Target, bacterial 2,3,4,5-tetrahydropyridine-2,6-dicarboxylate N-acetyltransferase: MPERAIHGLFKRALQTLARVAPGAKSLRVTLHRWRGVTIGEGAWIGYDVILETSRPHLVRIGARSVISIRAMFVAHFRGAEGITVEDDVFIGPGAIILPNVTIGRGAVVTAGSVVSSSVPPMTVVQGNPARPIAMCGVTLAGDHTLAAFYRSLRPIKKAPRAER

Starting design, a 92-residue minibinder: HSSDDDEDDKNFDEVVHALIKIQLSIEAGESKKTVEELKKLISELIDKASKSGLVTASQVSALRAALSAAKSEGDLINVIKRFIRFLQENAN

Folding the sequences together gives this model.
């Protein structure tokens, strides 16, 4: 087989293995790092997650961030600058992250949301397209209590546009 | 007038905060309540939002119909997402 075809088969095999391999913080993370994904310390990669099948180097995942089961990152569209997930981000189950997005530190993407625009730090986003619904004062992706996270939530009345 | 605006802000915050808490608890697998118990809580929040003028009569009807038809936690999350969207749209 041509060298490029062999290289493509290798990358596809690693992605397939990483989807089902055990060890959400260990083997699964290691397999994605071997594919070329940048993954910070302590990150948690859920079962059946897709981190860009063909151009894994376009994906960066910050420290302690949680990528929940069946989330999908799609970064390979023409002209794509990739996807950056900062530290302490929580990506909910089944969320879809589209190209050219930065998800700021401590942000929360609720389950099933489709993120097509960058998310500010410490912001909870929801829907398709995902939009801010609250700010948070402490991170959800952490070892502290859910009660502290819930107490820190501040609902947002408006999209972040001119209120004046 | 400004005391009325403060009360509306508090009601919006309380309803949305409670809705987000219910939703994220379900998504995290940490809800200890049955679907029927959750329906009751969401119904109470619809009532509060209606009495506070945070949602229109037609939005209330749509939410109550969707809540009545809900059979799973997934259905309830969809109702909550729709409810939050209405609340935000009306606040702008």
């Amino acid at each position: 087989m041509p060298e490029r075809a062999i290289h493509g088969l290798f990358k596809r095999a690693l992605q397939t293995l990483a989807r089902v391999a055990p060890g959400a913080k260990s083997l699964r993370v290691t397999l994605h790092r071997w594919r070329g994904v940048t993954i910070g310390e302590g990150a948690w990669i859920g079962y059946d997650v897709i981190l860009e099948t063909s151009r894994p180097h376009l994906v960066r995942i910050g420290a302690r961030s949680v990528i929940s089961i069946r989330a999908m990152f799609v970064a390979h569209f023409r002209g794509a600058e990739g996807i950056t997930v900062e530290d302490d981000v929580f990506i909910g189950p089944g969320a879809i992250i589209l190209p050219n997005v930065t998800i700021g530190r401590g942000a929360v993407v609720t389950a099933g949301s489709v993120v097509s625009s960058s998310v500010p730090p410490m912001t909870v986003v929801q829907g398709n397209p995902a939009r801010p619904i609250a700010m948070c004062g402490v991170t959800l992706a952490g070892d502290h209590t859910l009660a502290a996270f819930y107490r820190s939530l501040r609902p947002i009345k408006k999209a972040p546009r001119a209120e004046r | 007038h400004s005391s009325d605006d403060d009360e509306d802000d508090k009601n919006f915050d309380e309803v949305v905060h409670a809705l987000i808490k219910i939703q994220l608890s379900i998504e995290a697998g940490e809800s200890k309540k049955t679907v029927e118990e959750l329906k009751k809580l969401i119904s109470e929040l619809i009532d509060k939002a209606s009495k506070s003028g945070l949602v229109t009569a037609s939005q209330v009807s749509a939410l109550r119909a969707a809540l009545s038809a809900a059979k799973s936690e997934g259905d309830l999350i969809n109702v909550i997402k729709r409810f939050i969207r209405f609340l935000q749209e009306n606040a702008n």

The site on the target spanned a helix bearing Leu146, Phe149 and Tyr150, strand residues including Gln126, Ile133, Leu153 and Pro155, and loops around Ala111 and Lys157. The starting design met it mainly through helices 1 and 4. All structures were predicted, and every outcome was computed from them rather than measured.

## Mutant 1

K21V and Q23H together were far inferior to the starting design by the score. Binder Lys21 had rested against target Tyr150, and binder Gln23 had hydrogen-bonded to target Gln126. Valine is short and histidine less flexible than glutamine, so either contact may have suffered, but no reliable pose was obtained to show which.

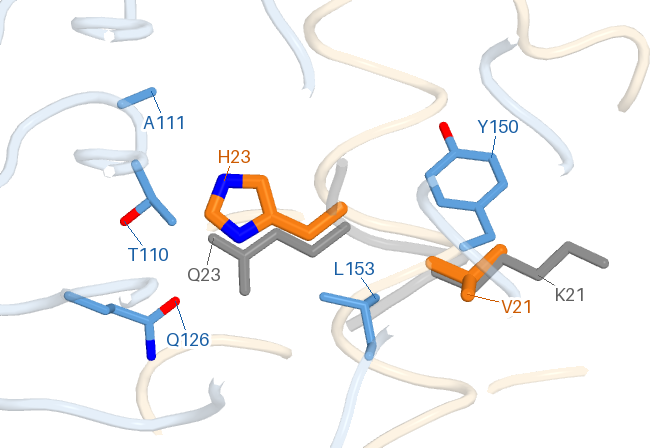
Q23H and K21V near target Gln126 and Tyr150, with old side chains in gray, new ones in orange and target residues in blue. These views use one predicted model apiece and draw its polar contacts as dashes; the text goes by what most predictions agree on, which may be fewer bonds.

## Mutant 2

F12Y, in helix 1, was superior by the score and became the best design so far. Like the phenylalanine, binder Tyr12 packed against target Ile156 and Lys157, but it also hydrogen-bonded to the Ile156 backbone. The added hydroxyl probably helped by satisfying an exposed backbone group without sacrificing ring packing.

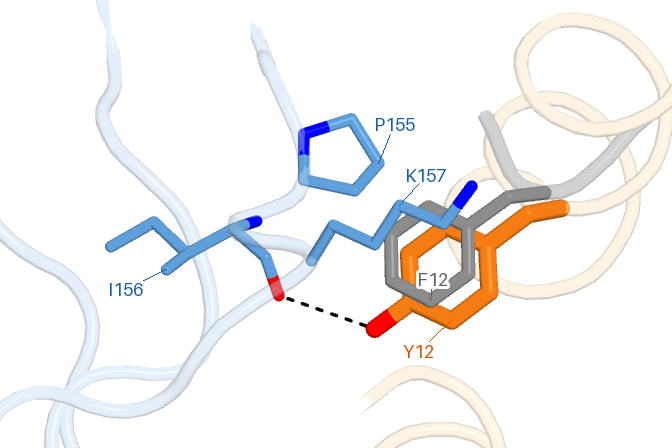
F12Y beside target Pro155, Ile156 and Lys157.

## Mutant 3

Combining D9H, L24M, E27D and A91G gave a far inferior score, and the edits were dropped. Binder His9 merely packed on target Lys157, where Asp9 had formed a salt bridge, and Gly91 lost the alanine's contact with that lysine. Met24 exchanged target Phe149 for Phe90 and Tyr150. Asp27 kept its hydrogen bond to target Ala111 but shifted from Thr110 toward Phe90 and Pro93. The lost charge pair was one plausible cost among several.

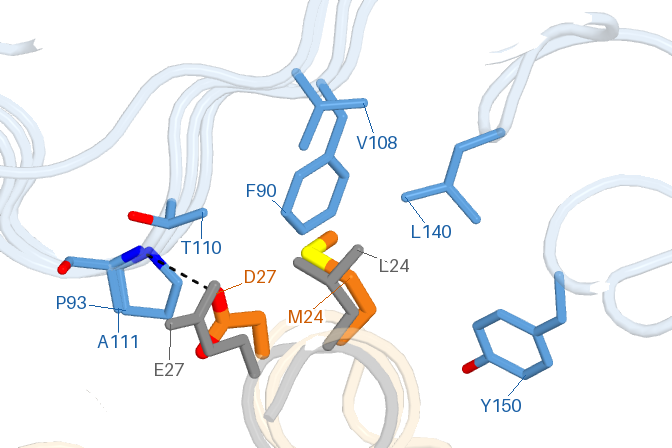
E27D and L24M among target Phe90, Pro93, Val108, Thr110, Ala111 and Tyr150.

## Mutant 4

The mutant carrying D8R, I20K, L24W and Q88V was far inferior by the score, with no dependable pose. Binder Ile20 had packed on target Ile133 and Leu153, and Leu24 on target Val108 and Phe149. A charge or a bulky ring may have fitted these nonpolar surfaces poorly. Valine also could not reproduce the side-chain hydrogen bond from binder Gln88 to the target Ile156 backbone. Binder Asp8 had made no stable contact.

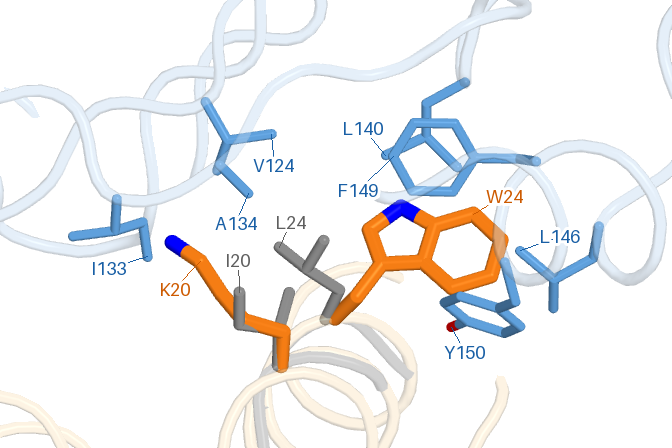
L24W and I20K, overlaid on the earlier design's pose, near target Ile133, Phe149 and Tyr150.

## Mutant 5

With D6E and Y12F, the score was inferior to that of the best design so far. Binder position 6 had no lasting target contact in either form. Phe12 still packed on target Ile156 and Lys157 but lacked the backbone hydrogen bond. This mirrored mutant 2 and pointed to the missing hydroxyl as the likely cause.

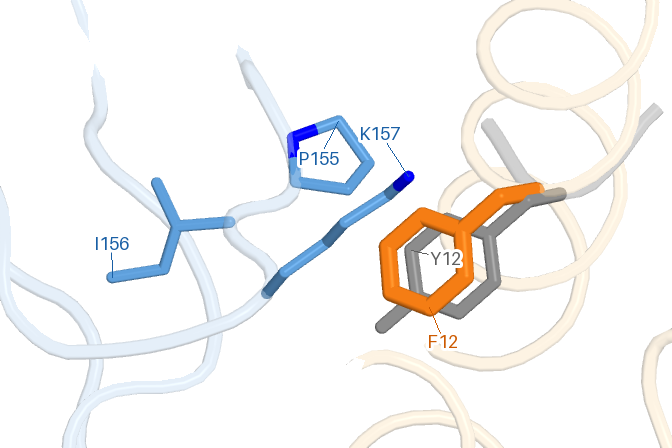
Y12F beside target Pro155, Ile156 and Lys157.

## Mutant 6

V16I alone proved inferior by the score. Binder residue 16 packed on target Pro155 before and after, so the contacts did not explain the decline. The space against the proline ring may have suited valine better than a larger side chain.

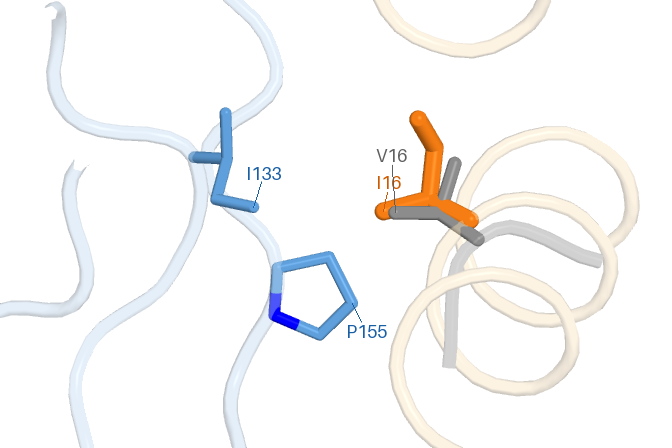
V16I near target Ile133 and Pro155.

## Mutant 7

D13N with A28I earned a superior score, and both edits were carried forward. Binder residue 13 only grazed target Pro155 in either form. Binder Ala28 had scarcely reached target Phe90, whereas Ile28 packed against both Phe90 and Leu146. Fuller coverage of this hydrophobic patch was the likelier source of the gain, although the edits were not tested apart.

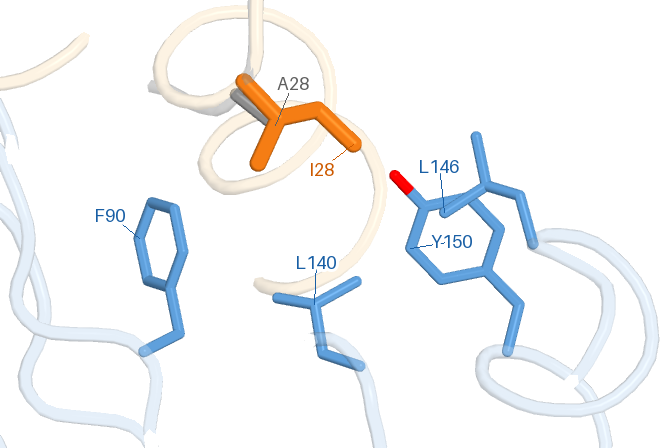
A28I among target Phe90, Leu140, Leu146 and Tyr150.

## Mutant 8

By the score, I20Q with E89R was far inferior, and the binder could not be placed with confidence. Binder Glu89 had not engaged the target consistently, while Ile20 had lain against target Ile133 and Leu153. Suspicion therefore fell on the polar amide at position 20, which would be poorly satisfied against aliphatic side chains.

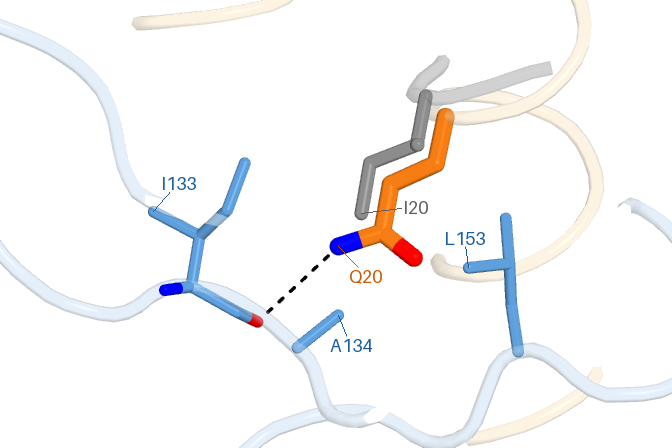
I20Q near target Ile133, Ala134 and Leu153.

## Mutant 9

D9F, Y12Q, H17F and K21Q yielded a far inferior score and no trustworthy pose. The original helix 1 residues had supplied the salt bridge to target Lys157 (Asp9), hydrogen bonds to the target backbone at Ile156 (Tyr12) and Tyr150 (His17), and packing on Tyr150 (Lys21). Phenylalanine can provide neither a charge nor a side-chain hydrogen bond, but the loss could not be assigned to any one edit.

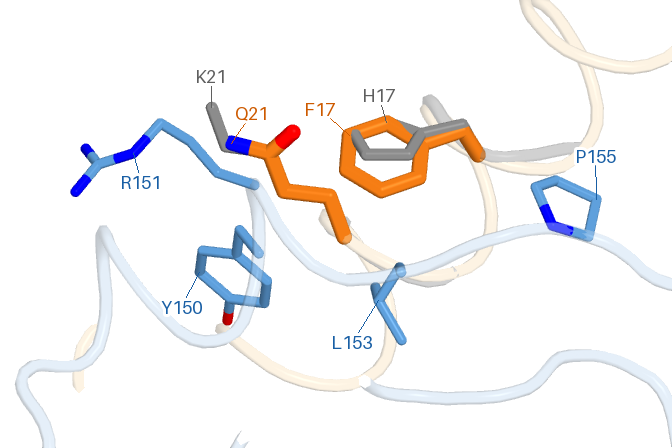
H17F and K21Q, overlaid on the earlier design's pose, near target Tyr150 and Leu153.

## Mutant 10

The pair D9N and I20R was far inferior by the score, and its placement was uncertain. Asparagine removed the binder charge that had paired with target Lys157, and arginine brought a charge to the position facing target Ile133 and Leu153. Lysine, glutamine and arginine at position 20 had now each accompanied loss of the pose, suggesting a need for a nonpolar residue, though none was tested alone.

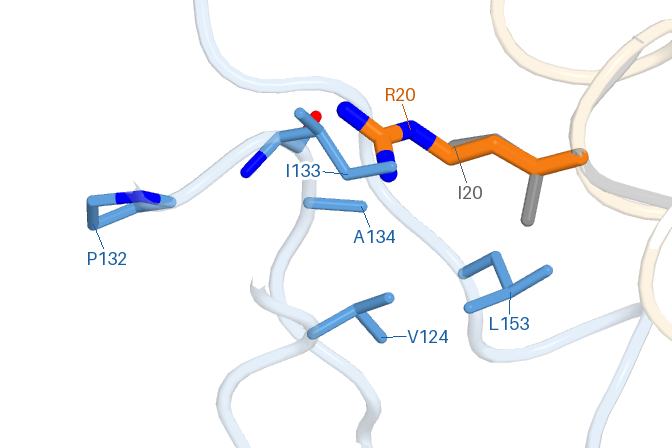
I20R, overlaid on the earlier design's pose, near target Ile133, Ala134 and Leu153.

## Mutant 11

K81Q, in helix 4, left the score essentially unchanged and was not adopted. Binder Gln81 hydrogen-bonded to the target Ala111 backbone and packed on target Gln126, just as the lysine had. A neutral donor apparently served as well as a charged one.

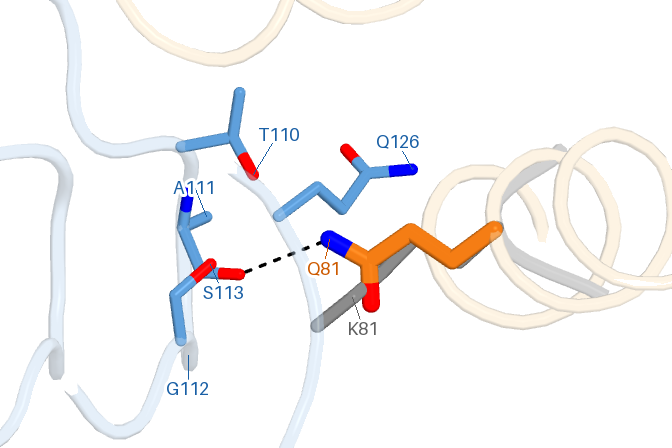
K81Q near target Ala111 and Gln126.

## Mutant 12

D9E plus E27Q came out inferior by the score. Binder Glu9 kept the negative charge but lost the salt bridge to target Lys157, suggesting that side-chain length mattered too. Binder Gln27 preserved the glutamate's contacts with target Thr110 and Ala111 and added Pro93. The broken salt bridge was the more evident cost, but it was not isolated.

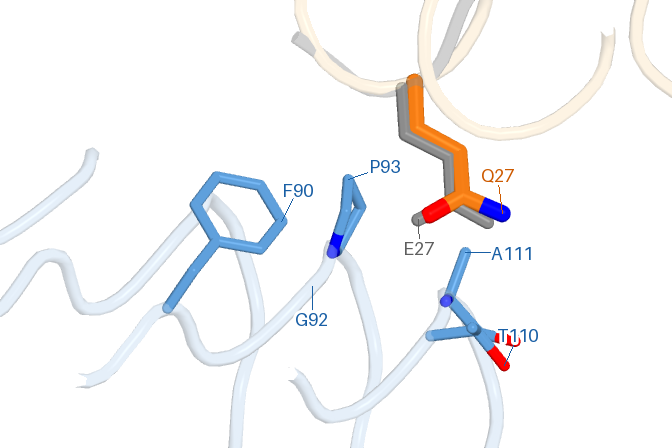
E27Q near target Pro93, Thr110 and Ala111.

## Mutant 13

The set D6E, D8N, S31A and K81Q was superior by the score and became the best design so far. Binder positions 6 and 31 remained without stable target contacts, and Asn8 just brushed target Lys157. Binder Gln81 kept the lysine's contacts and now also hydrogen-bonded to target Gln126. That bond may have helped, but K81Q alone had neither formed it nor changed the score appreciably, so the gain could be credited only to the combination.

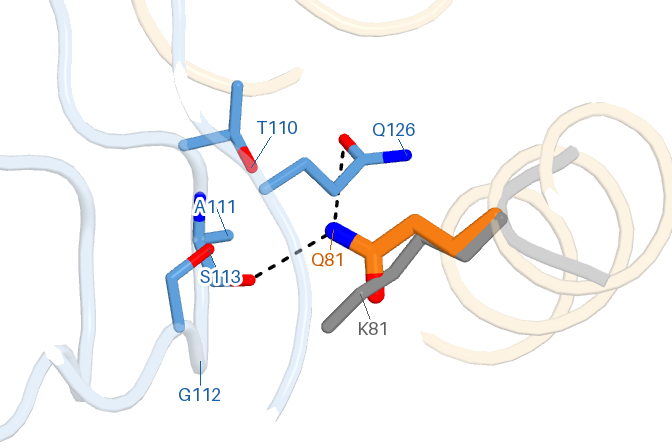
K81Q beside target Thr110, Ala111 and Gln126.

## Mutant 14

Introducing V16Y and E27V made the score far inferior and left no credible pose. Tyrosine may have crowded target Pro155, consistent with the earlier result for isoleucine at binder position 16. Binder Glu27 had lain along target Pro93, Thr110 and Ala111 and hydrogen-bonded to the Ala111 backbone, a role for which the short, nonpolar valine seemed ill suited.

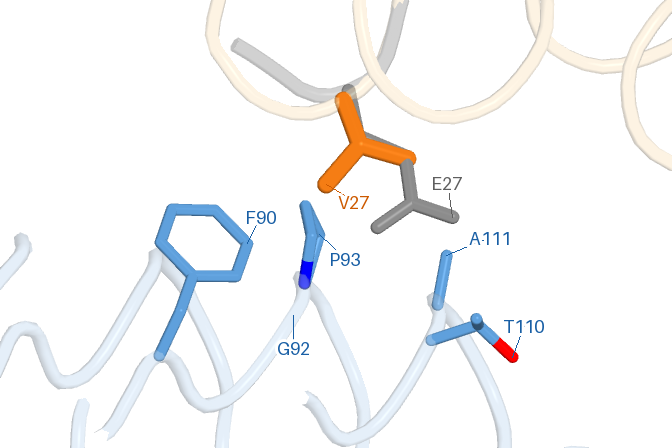
E27V near target Pro93, Thr110 and Ala111.

## Mutant 15

A18E, K21E, Q81R and E89D were jointly inferior by the score. Binder Arg81 retained the hydrogen bond to target Ala111 but not that to Gln126. Glu21 still packed on target Tyr150, Glu18 made no persistent contact, and Asp89 gained a salt bridge to target Arg131. Elsewhere, binder Leu24 lost target Val108, Glu27 lost Pro93, and Ser25 lost a hydrogen bond to Tyr150. These scattered losses may have outweighed the new charge pair.

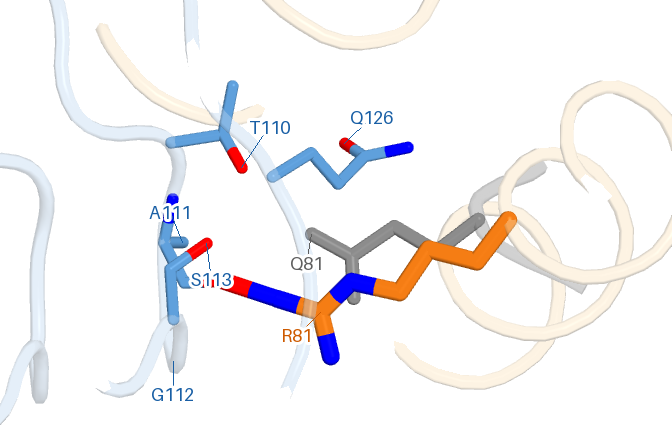
Q81R near target Ala111 and Gln126.

## Mutant 16

The score for Q88Y with A91Q was inferior to that of the best design so far. Binder Gln88 had hydrogen-bonded to the target backbone at Pro132 and Ile156 and packed on Ile133. Tyr88 gave this up to lie against target Lys157 and Lys158, and binder Tyr12 lost its packing on Ile156. Gln91 kept the alanine's contact with Lys157 and added packing and a backbone hydrogen bond at Lys158, which apparently did not compensate.

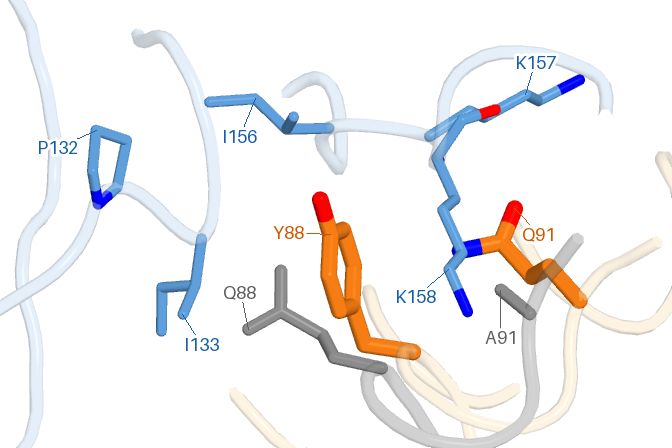
Q88Y and A91Q among target Pro132, Ile133, Ile156, Lys157 and Lys158.

## Mutant 17

Y12F paired with A91Y was inferior by the score. Binder Phe12 lost both hydrogen bonding and packing with target Ile156, while Tyr91 packed only on target Lys157, as alanine had. Binder Asn13 gained a hydrogen bond to Lys157, but the Asp9 salt bridge and a Ser25 hydrogen bond to target Tyr150 disappeared. The result agreed with the earlier preference for tyrosine at position 12.

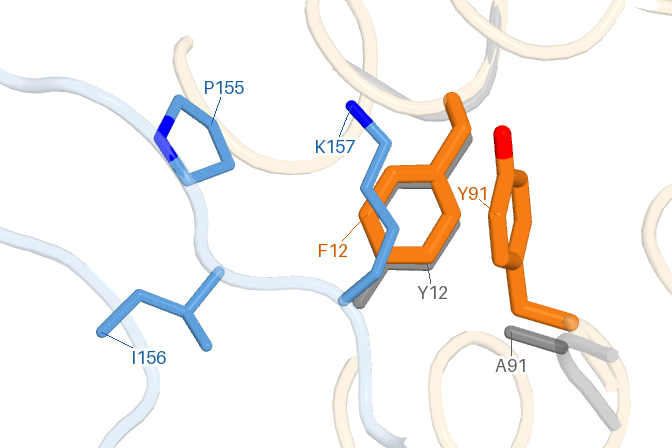
Y12F and A91Y near target Pro155, Ile156 and Lys157.

## Final design and requirements of the site

The best design overall was mutant 13, which carried D6E, D8N, F12Y, D13N, A28I, S31A and K81Q. It was far superior to the starting design by the score, and its interface was predicted with confidence.

Final sequence: HSSDDEENDKNYNEVVHALIKIQLSIEIGEAKKTVEELKKLISELIDKASKSGLVTASQVSALRAALSAAKSEGDLINVIQRFIRFLQENAN

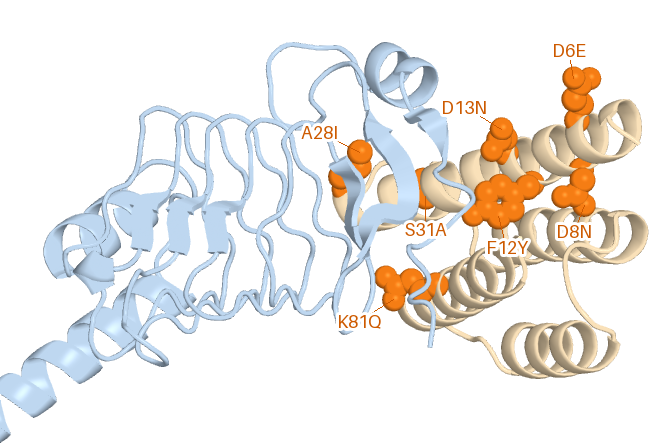
The final complex, with the target in pale blue, the binder in pale orange and side chains that differ from the start as orange spheres.

The predictions favored a nonpolar face on binder helix 1: Val16 on target Pro155, Ile20 on Ile133 and Leu153, Leu24 on Val108 and Phe149, and Ile28 on Phe90 and Leu146. Binder Ile84, never varied, also covered Ile133 from helix 4.

Around this face, they favored side chains able to hydrogen-bond to the target backbone: binder Tyr12 to Ile156, His17 to Tyr150, Glu27 and Gln81 to Ala111, and Gln88 to Pro132 and Ile156. Lysine served about equally at position 81 in a direct comparison. Binder Asp9 paired with target Lys157, Gln23 bonded to Gln126, and Lys21 and Ser25 engaged Tyr150.

The predictions argued against polar or charged residues at binder position 20, anything larger than valine at 16, loss of the hydroxyl at 12, and replacement of Asp9 or Gln88. The preferences at positions 12 and 16 had the support of single edits, whereas the others were inferred from combinations and were less certain.